The target was phosphoglycolate phosphatase from Gammaproteobacteria.

Target sequence: MICGTQPALVMFDLDGTLVDSVPDLARAVDLMLEGIGRAPAGEDKVRRWVGNGADMLVRRALAGGFEVDSDPLGGELFPIARELFLAAYAQANGRNSHIYPGVEALLEHYQAQGVPMAVVTNKPGSFTTELLDQLQLARYFPVVVAGDSLDQRKPHPAPLLHACSALGVEPDRALMIGDSKVDVEAARAAGCPVVCVSYGYNHGEAIQDAGADRVVDSLRELLPLNTQ

Starting nanobody, numbered sequentially along the chain: QVQLVESGGGLVQAGGSLRLSCAASGRTDGIIMMGWFRQAPGKERESVAAILLKSGLTHYADSVKGRFTISRDNSKNTVYLQMNSLKPEDTAVYYCAALALLLGRGLEFEKYWGQGTQVTVSS

Computed backbone of the complex, before any changes:
Amino acid sequence: MICGTQPALVMFDLDGTLVDSVPDLARAVDLMLEGIGRAPAGEDKVRRWVGNGADMLVRRALAGGFEVDSDPLGGELFPIARELFLAAYAQANGRNSHIYPGVEALLEHYQAQGVPMAVVTNKPGSFTTELLDQLQLARYFPVVVAGDSLDQRKPHPAPLLHACSALGVEPDRALMIGDSKVDVEAARAAGCPVVCVSYGYNHGEAIQDAGADRVVDSLRELLPLNTQ
Amino acid sequence: QVQLVESGGGLVQAGGSLRLSCAASGRTDGIIMMGWFRQAPGKERESVAAILLKSGLTHYADSVKGRFTISRDNSKNTVYLQMNSLKPEDTAVYYCAALALLLGRGLEFEKYWGQGTQVTVSS
Repeated sequence: MICGTQPALVMFDLDGTLVDSVPDLARAVDLMLEGIGRAPAGEDKVRRWVGNGADMLVRRALAGGFEVDSDPLGGELFPIARELFLAAYAQANGRNSHIYPGVEALLEHYQAQGVPMAVVTNKPGSFTTELLDQLQLARYFPVVVAGDSLDQRKPHPAPLLHACSALGVEPDRALMIGDSKVDVEAARAAGCPVVCVSYGYNHGEAIQDAGADRVVDSLRELLPLNTQ
Repeated sequence: QVQLVESGGGLVQAGGSLRLSCAASGRTDGIIMMGWFRQAPGKERESVAAILLKSGLTHYADSVKGRFTISRDNSKNTVYLQMNSLKPEDTAVYYCAALALLLGRGLEFEKYWGQGTQVTVSS
């Protein structure tokens, strides 16, 4: 797609690409921390921690940082913290989440062109389905690969390869659209072209350095110039 | 809107056992976790044990592991603390606590506390 023909499949990350969900995730993290008697993390830290699945987000919040390698209290507290987070996020999901500008225009374009689309996210499946339904996005995505759909998640290529297989598309014809180096690494490992948006969550690093084929400020930039 | 009533405290000799009960009443459907805290004279209140009502998952302070057991009876909205092999340093006022997820205008946890029950362990 980037320098050639239209993609045969377009795969999207959800959080930070299609939907700004960090306010809800941060509220759930901070409620979890309060429930175990700890200080809140705050939205800025949570933006840096998102992208590697709910369990990792909980572990980072317990550790108070991105690296989680030794937190003895975190190890014993993790099952309780996880349940508190999931209970809080089940109620928070969708309350202050919104679709980024330009997203719906691109989804309508590919739907009109008959290009199949998939969501490939590390977000747990129940929350993914609920968020897509609440924001009326589910109709665009015959395939959803969530964080608990497979044994492996991004940056492993398996979720992207699974979506390609499910829709009968070779990886080099399947475009990945994401917002982080996790998406770029997964796409490179799968053999897929990759575009990143600049407005998402990249663990506090500049997305321009992640190695995507292209970086855009809005998904509208992927529309043909003469579609008006 | 949640009321917590503890019972079962008292005086016991070292090495003995006590069983505390905490019954929740009122709007209990939002409670996700219950537990016990204790406060000895001149010390800060500290967590002792907690239980998630839905899953039954538990957590214990290191000082009580292997000696205390928290359990629940969801049909009675009651949690129990079985305290075995009691030591003089377990002497404290024991408080039941409940954490409820409030779904009103904002998403918040609300914490509820009981009045406390005295546990005294004599030598």

Every structure and effect described here was computed, and none was measured.

## Step 1: L101V+L103A

L101V+L103A was predicted to be highly unfavorable for binding relative to the starting nanobody, which served as the baseline. Both CDR3 leucines had packed against target Q91, and after they were shortened no reliable complex could be modelled. Reduced nonpolar coverage was a plausible cause, although neither substitution could be blamed individually.

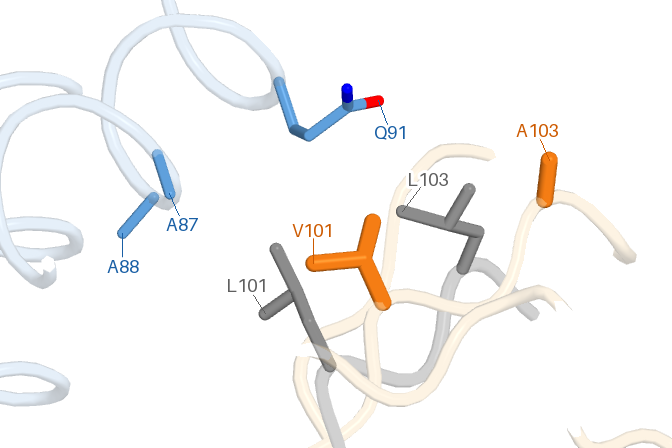
L101V+L103A beside target A87, A88 and Q91, with old side chains in gray, new ones in orange and target residues in blue. Dashes in these pictures mark polar contacts in a single prediction; only those that persist from model to model count as bonds in the text.

## Step 2: L57S+G106E

The predicted affinity conferred by L57S+G106E roughly equalled that of the baseline. In CDR2, serine gave up the leucine's packing against target P79, while CDR3 position 106 made no persistent contact as either residue. New backbone hydrogen bonds, from binder S55 to target E83 and binder G104 to target R95, may have compensated. The baseline was retained.

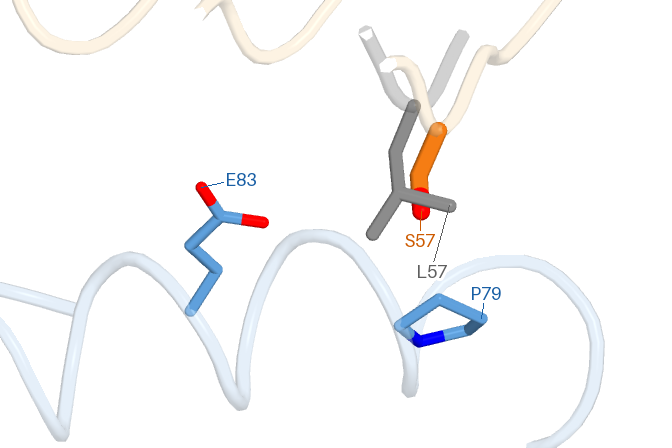
L57S near target P79 and E83.

## Step 3: L107W

The complex bearing L107W was predicted to be far looser than the baseline complex. In CDR3, L107 had packed against target L31, Q91 and A92 and formed a backbone hydrogen bond with target R27. The variant had no dependable placement, suggesting that this site could not accommodate a broad, rigid indole.

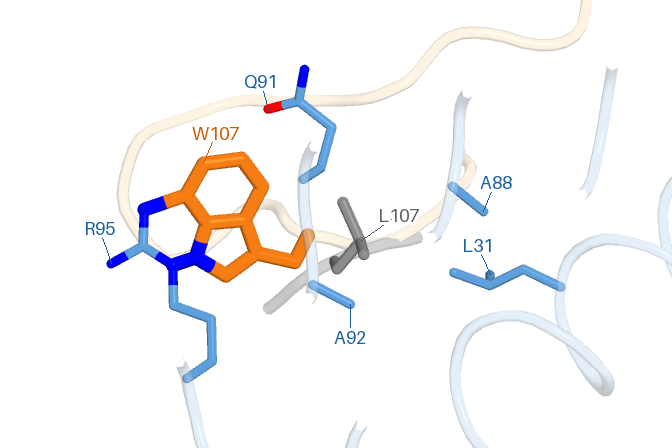
L107W among target L31, A88, Q91, A92 and R95.

## Step 4: L57F+L107K

The L57F+L107K variant was expected to bind much less strongly than the baseline. It put an aromatic ring where leucine had met target P79 and a positive charge at the site around target L31, and its binding mode was unresolved. Lysine may have been repelled by target R27 and R95, but its effect was not isolated.

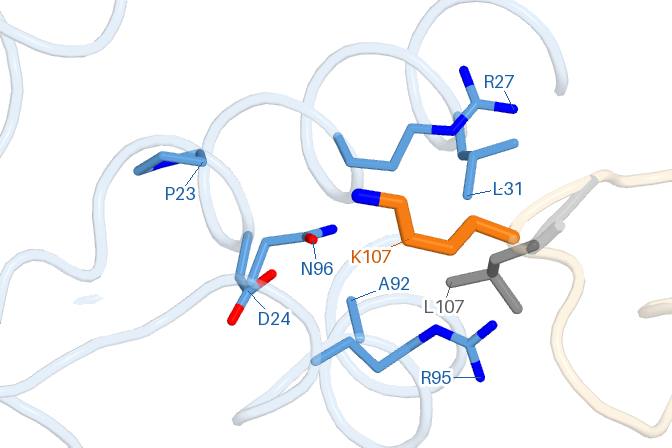
L107K superimposed on the baseline pose, near target R27, L31, A92 and R95.

## Step 5: M33T+K54Y

Relative to the baseline, M33T+K54Y greatly weakened the modelled association with the target. M33 in CDR1 had only grazed target G35, I80 and L84, and K54 in CDR2 had just reached target E83. Such marginal contacts did not explain why the variant's position became uncertain.

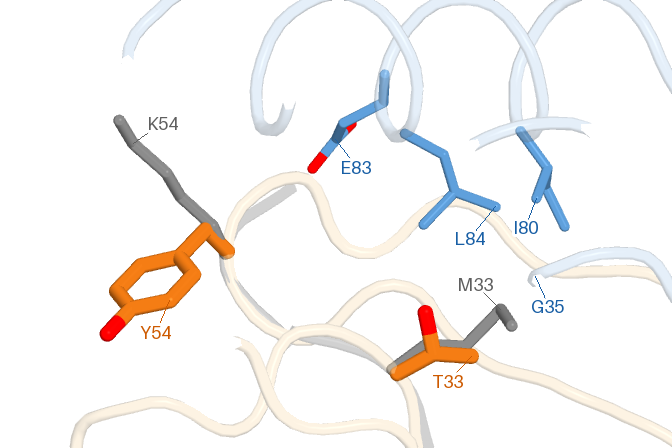
M33T+K54Y superimposed on the baseline pose, with target G35, I80, E83 and L84.

## Step 6: L101D+L103V

The predicted outcome of L101D+L103V was a large loss of binding. The leucines that had rested on target Q91 were again replaced, and again no credible complex emerged. Aspartate is costly to remove from water and would poorly suit the neighboring target A87 and A88, although the pair was tested only together.

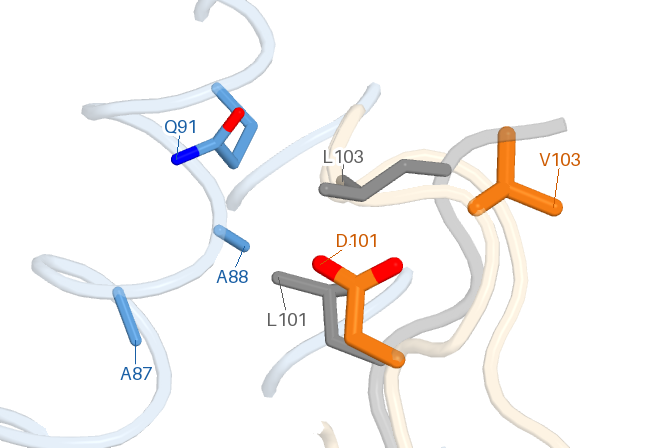
L101D+L103V superimposed on the baseline pose, beside target A87, A88 and Q91.

## Step 7: L99S+L103G

L99S+L103G was predicted to be about neutral for binding and was not carried forward. CDR3 position 99 lost its contact with target G35, and G103 only brushed target Q91 and R95. Neighboring binder residues appeared to compensate: M33 packed against target G35, L101 reached target A88, and G104 formed a backbone hydrogen bond with target R95. Leucine was thus dispensable at 103 in this context, which cast suspicion on position 101 in steps 1 and 6.

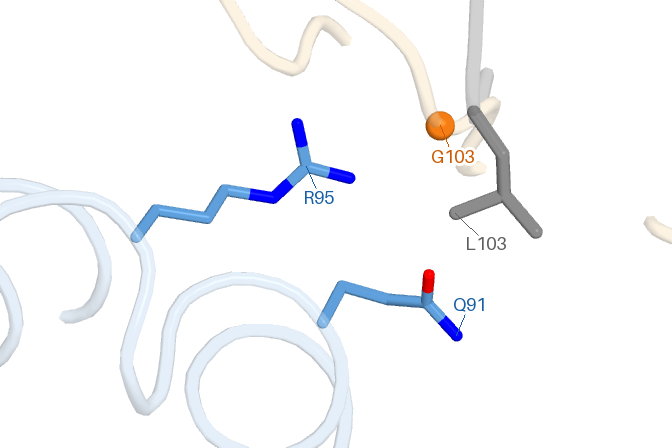
L103G near target Q91 and R95.

## Step 8: L101F+L107R+F109W

The computed affinity conferred by L101F+L107R+F109W trailed that of the baseline by a wide margin. All three CDR3 residues were enlarged, including F109, which had lain against target L31 and G35. No trustworthy arrangement was found. Crowding, or an added positive charge near target R95, could have been responsible.

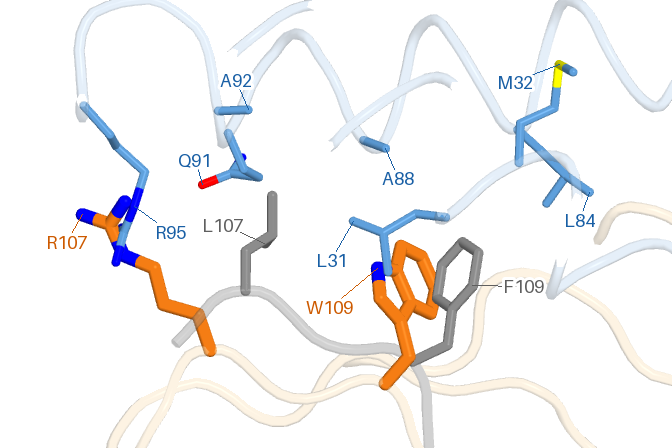
L107R+F109W superimposed on the baseline pose, with target L31, L84, Q91, A92 and R95.

## Step 9: L99I

The complex bearing L99I was predicted to be much looser than the baseline complex. Leucine had packed against target G35, whereas its isomer left the nanobody without a well-defined position. Since serine had been tolerated in step 7, losing that contact was an insufficient explanation. Branching at the β-carbon may instead have disturbed the base of CDR3.

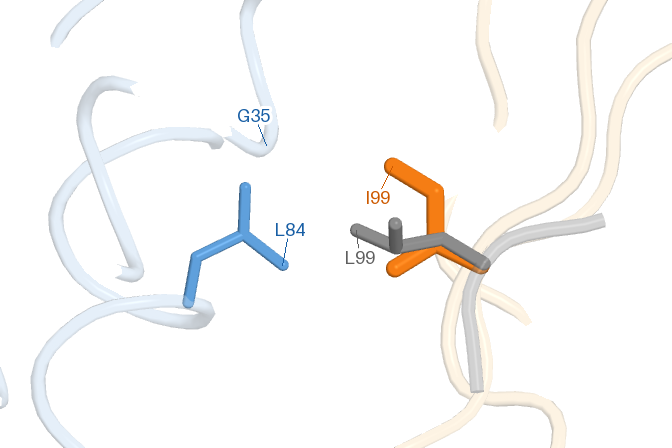
L99I near target G35 and L84.

## Step 10: L57I

The L57I variant was expected to bind more strongly and became the baseline. Isoleucine kept the contact with target P79 and added one with target I80, suggesting that its shape better matched this nonpolar patch. The predicted gain came despite lost packing between binder H59 and target E76, and between binder L99 and target G35.

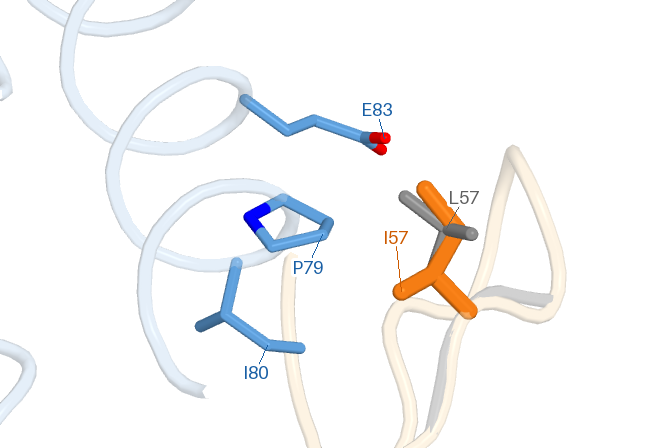
L57I beside target P79, I80 and E83.

## Step 11: L52M+G106Y+F109P

Relative to the L57I baseline, L52M+G106Y+F109P did not appreciably alter the predicted association. In CDR2, M52 kept the leucine's contacts with target I80 and E83 and extended to L84, while binder Y106 newly packed against target R27. However, P109 retained target L31 but not G35, and binder L103 left target Q91. Gains and losses apparently balanced, and the baseline stood.

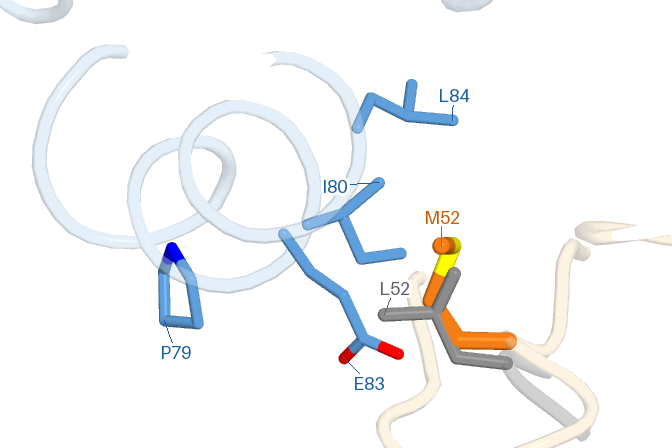
L52M with target P79, I80, E83 and L84.

## Step 12: L107I+F109M

The predicted outcome of L107I+F109M was a gain in binding, and both substitutions joined L57I in the baseline. I107 preserved the backbone hydrogen bond to target R27 and the packing against L31, Q91 and A92, and also reached R95. M109 kept target L31 but released G35, which binder L99 contacted once more. Compact or flexible nonpolar side chains seemed to suit this region, although their separate contributions were unknown.

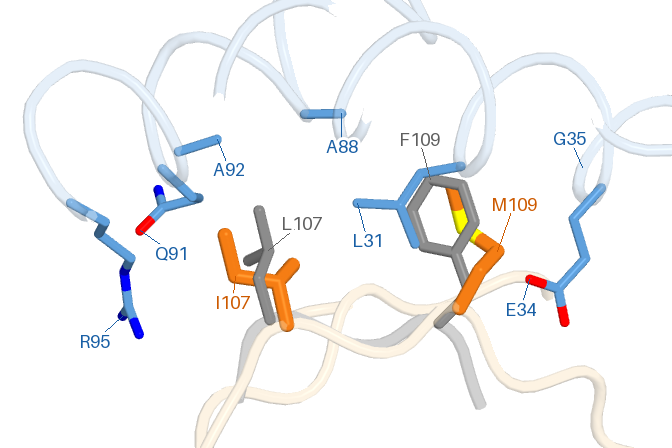
L107I+F109M near target L31, G35, Q91, A92 and R95.

## Step 13: L52N+R105W+E108F

L52N+R105W+E108F was predicted to be strongly unfavorable for binding. The polar N52 still touched target E83 but no longer covered I80, and binder S55 lost its hydrogen bond to E83. In CDR3, W105 abandoned the arginine's slight contact with target R95, and F108 removed the glutamate's salt bridge with target R27. New packing by binder I32, M33 and I57 apparently could not offset these losses.

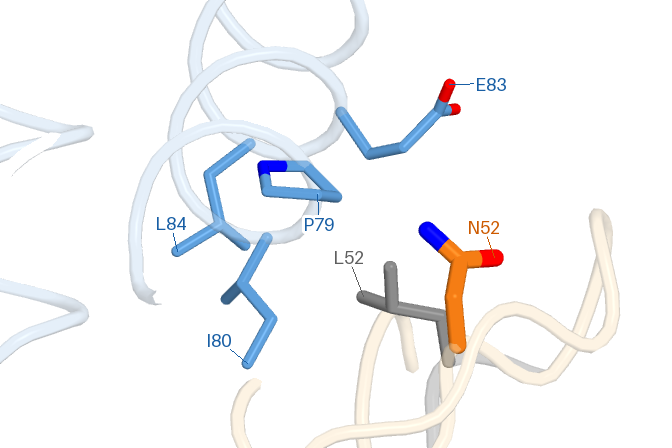
L52N with target P79, I80, E83 and L84.

## Step 14: M33K+I57S+I107L

The predicted affinity conferred by M33K+I57S+I107L fell far below that of the baseline. K33 lost the methionine's light contact with target I80, S57 no longer packed against target P79, and the restored L107 did not reach target R95. Because L107 and S57 had each been tolerated earlier, a charge beside the nonpolar surface at position 33 was a plausible contributor, though an unproven one.

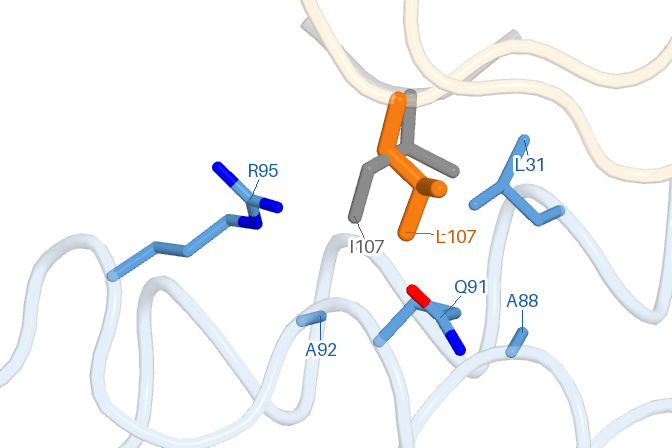
I107L among target L31, A88, Q91, A92 and R95.

## Step 15: L52Y+S55R

The complex bearing L52Y+S55R was predicted to be far looser than the baseline complex. L52 had packed against target I80 and E83, and S55 had hydrogen-bonded to E83. Although arginine could in principle pair with that glutamate, the variant could not be placed with confidence. Two bulky side chains may have overfilled this part of CDR2.

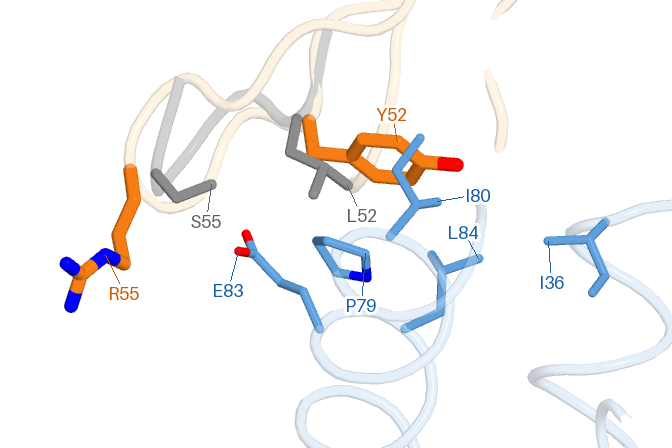
L52Y+S55R superimposed on the baseline pose, near target P79, I80, E83 and L84.

## Step 16: L103V+R105E+E110K

The L103V+R105E+E110K variant was expected to bind more strongly than the baseline and was adopted. V103 maintained the packing against target Q91, and binder L101 gained contact with target A88. E105 formed a backbone hydrogen bond with target R95, which R105 had scarcely touched, and the charge reversal may also have relieved repulsion. CDR3 position 110 made no lasting contact before or after. No single substitution could be credited, but the tolerance of valine further implicated L101D in step 6.

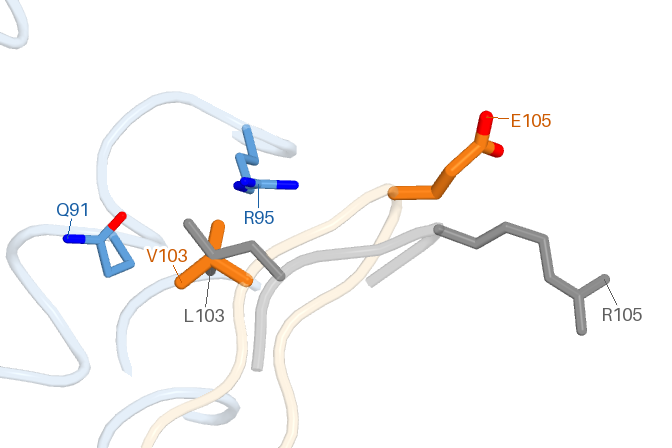
L103V+R105E beside target Q91 and R95.

## Final design and interface requirements

The best design carried L57I+L103V+R105E+L107I+F109M+E110K. It was predicted to bind far more strongly than the starting nanobody, with a confidently modelled interface.

Final sequence: QVQLVESGGGLVQAGGSLRLSCAASGRTDGIIMMGWFRQAPGKERESVAAILLKSGITHYADSVKGRFTISRDNSKNTVYLQMNSLKPEDTAVYYCAALALLVGEGIEMKKYWGQGTQVTVSS

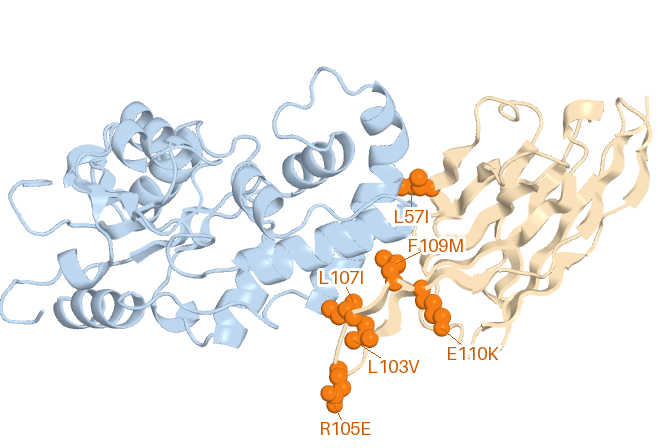
The whole final complex, with the target in pale blue, the binder in pale orange and side chains that differ from the start as orange spheres.

The predictions favored medium-sized nonpolar side chains against a largely helical target surface. In CDR3, I107 occupied the site formed by target L31, Q91, A92 and R95, with its backbone bonded to R27, while M109 also covered L31. Leucine was favored at binder 99, against target G35 and L84, and at 101, against A87 and A88. Position 103 tolerated smaller residues. In CDR1 and CDR2, binder I32, M33, L52, I57 and H59 covered the patch comprising target L77, P79, I80 and L84, with isoleucine preferred to leucine at 57.

The favored polar features were a small hydrogen-bonding residue at binder 55 for target E83, glutamate at 105 near target R95, and retention of binder E108, which had paired with target R27.

The clearest substitutions to avoid were tryptophan at 107 and isoleucine at 99, each predicted to be highly damaging alone. Evidence from combined substitutions also argued, less firmly, against positive charge at 107, replacement of L101 or M33, asparagine at 52, and bulky residues at 52 and 55.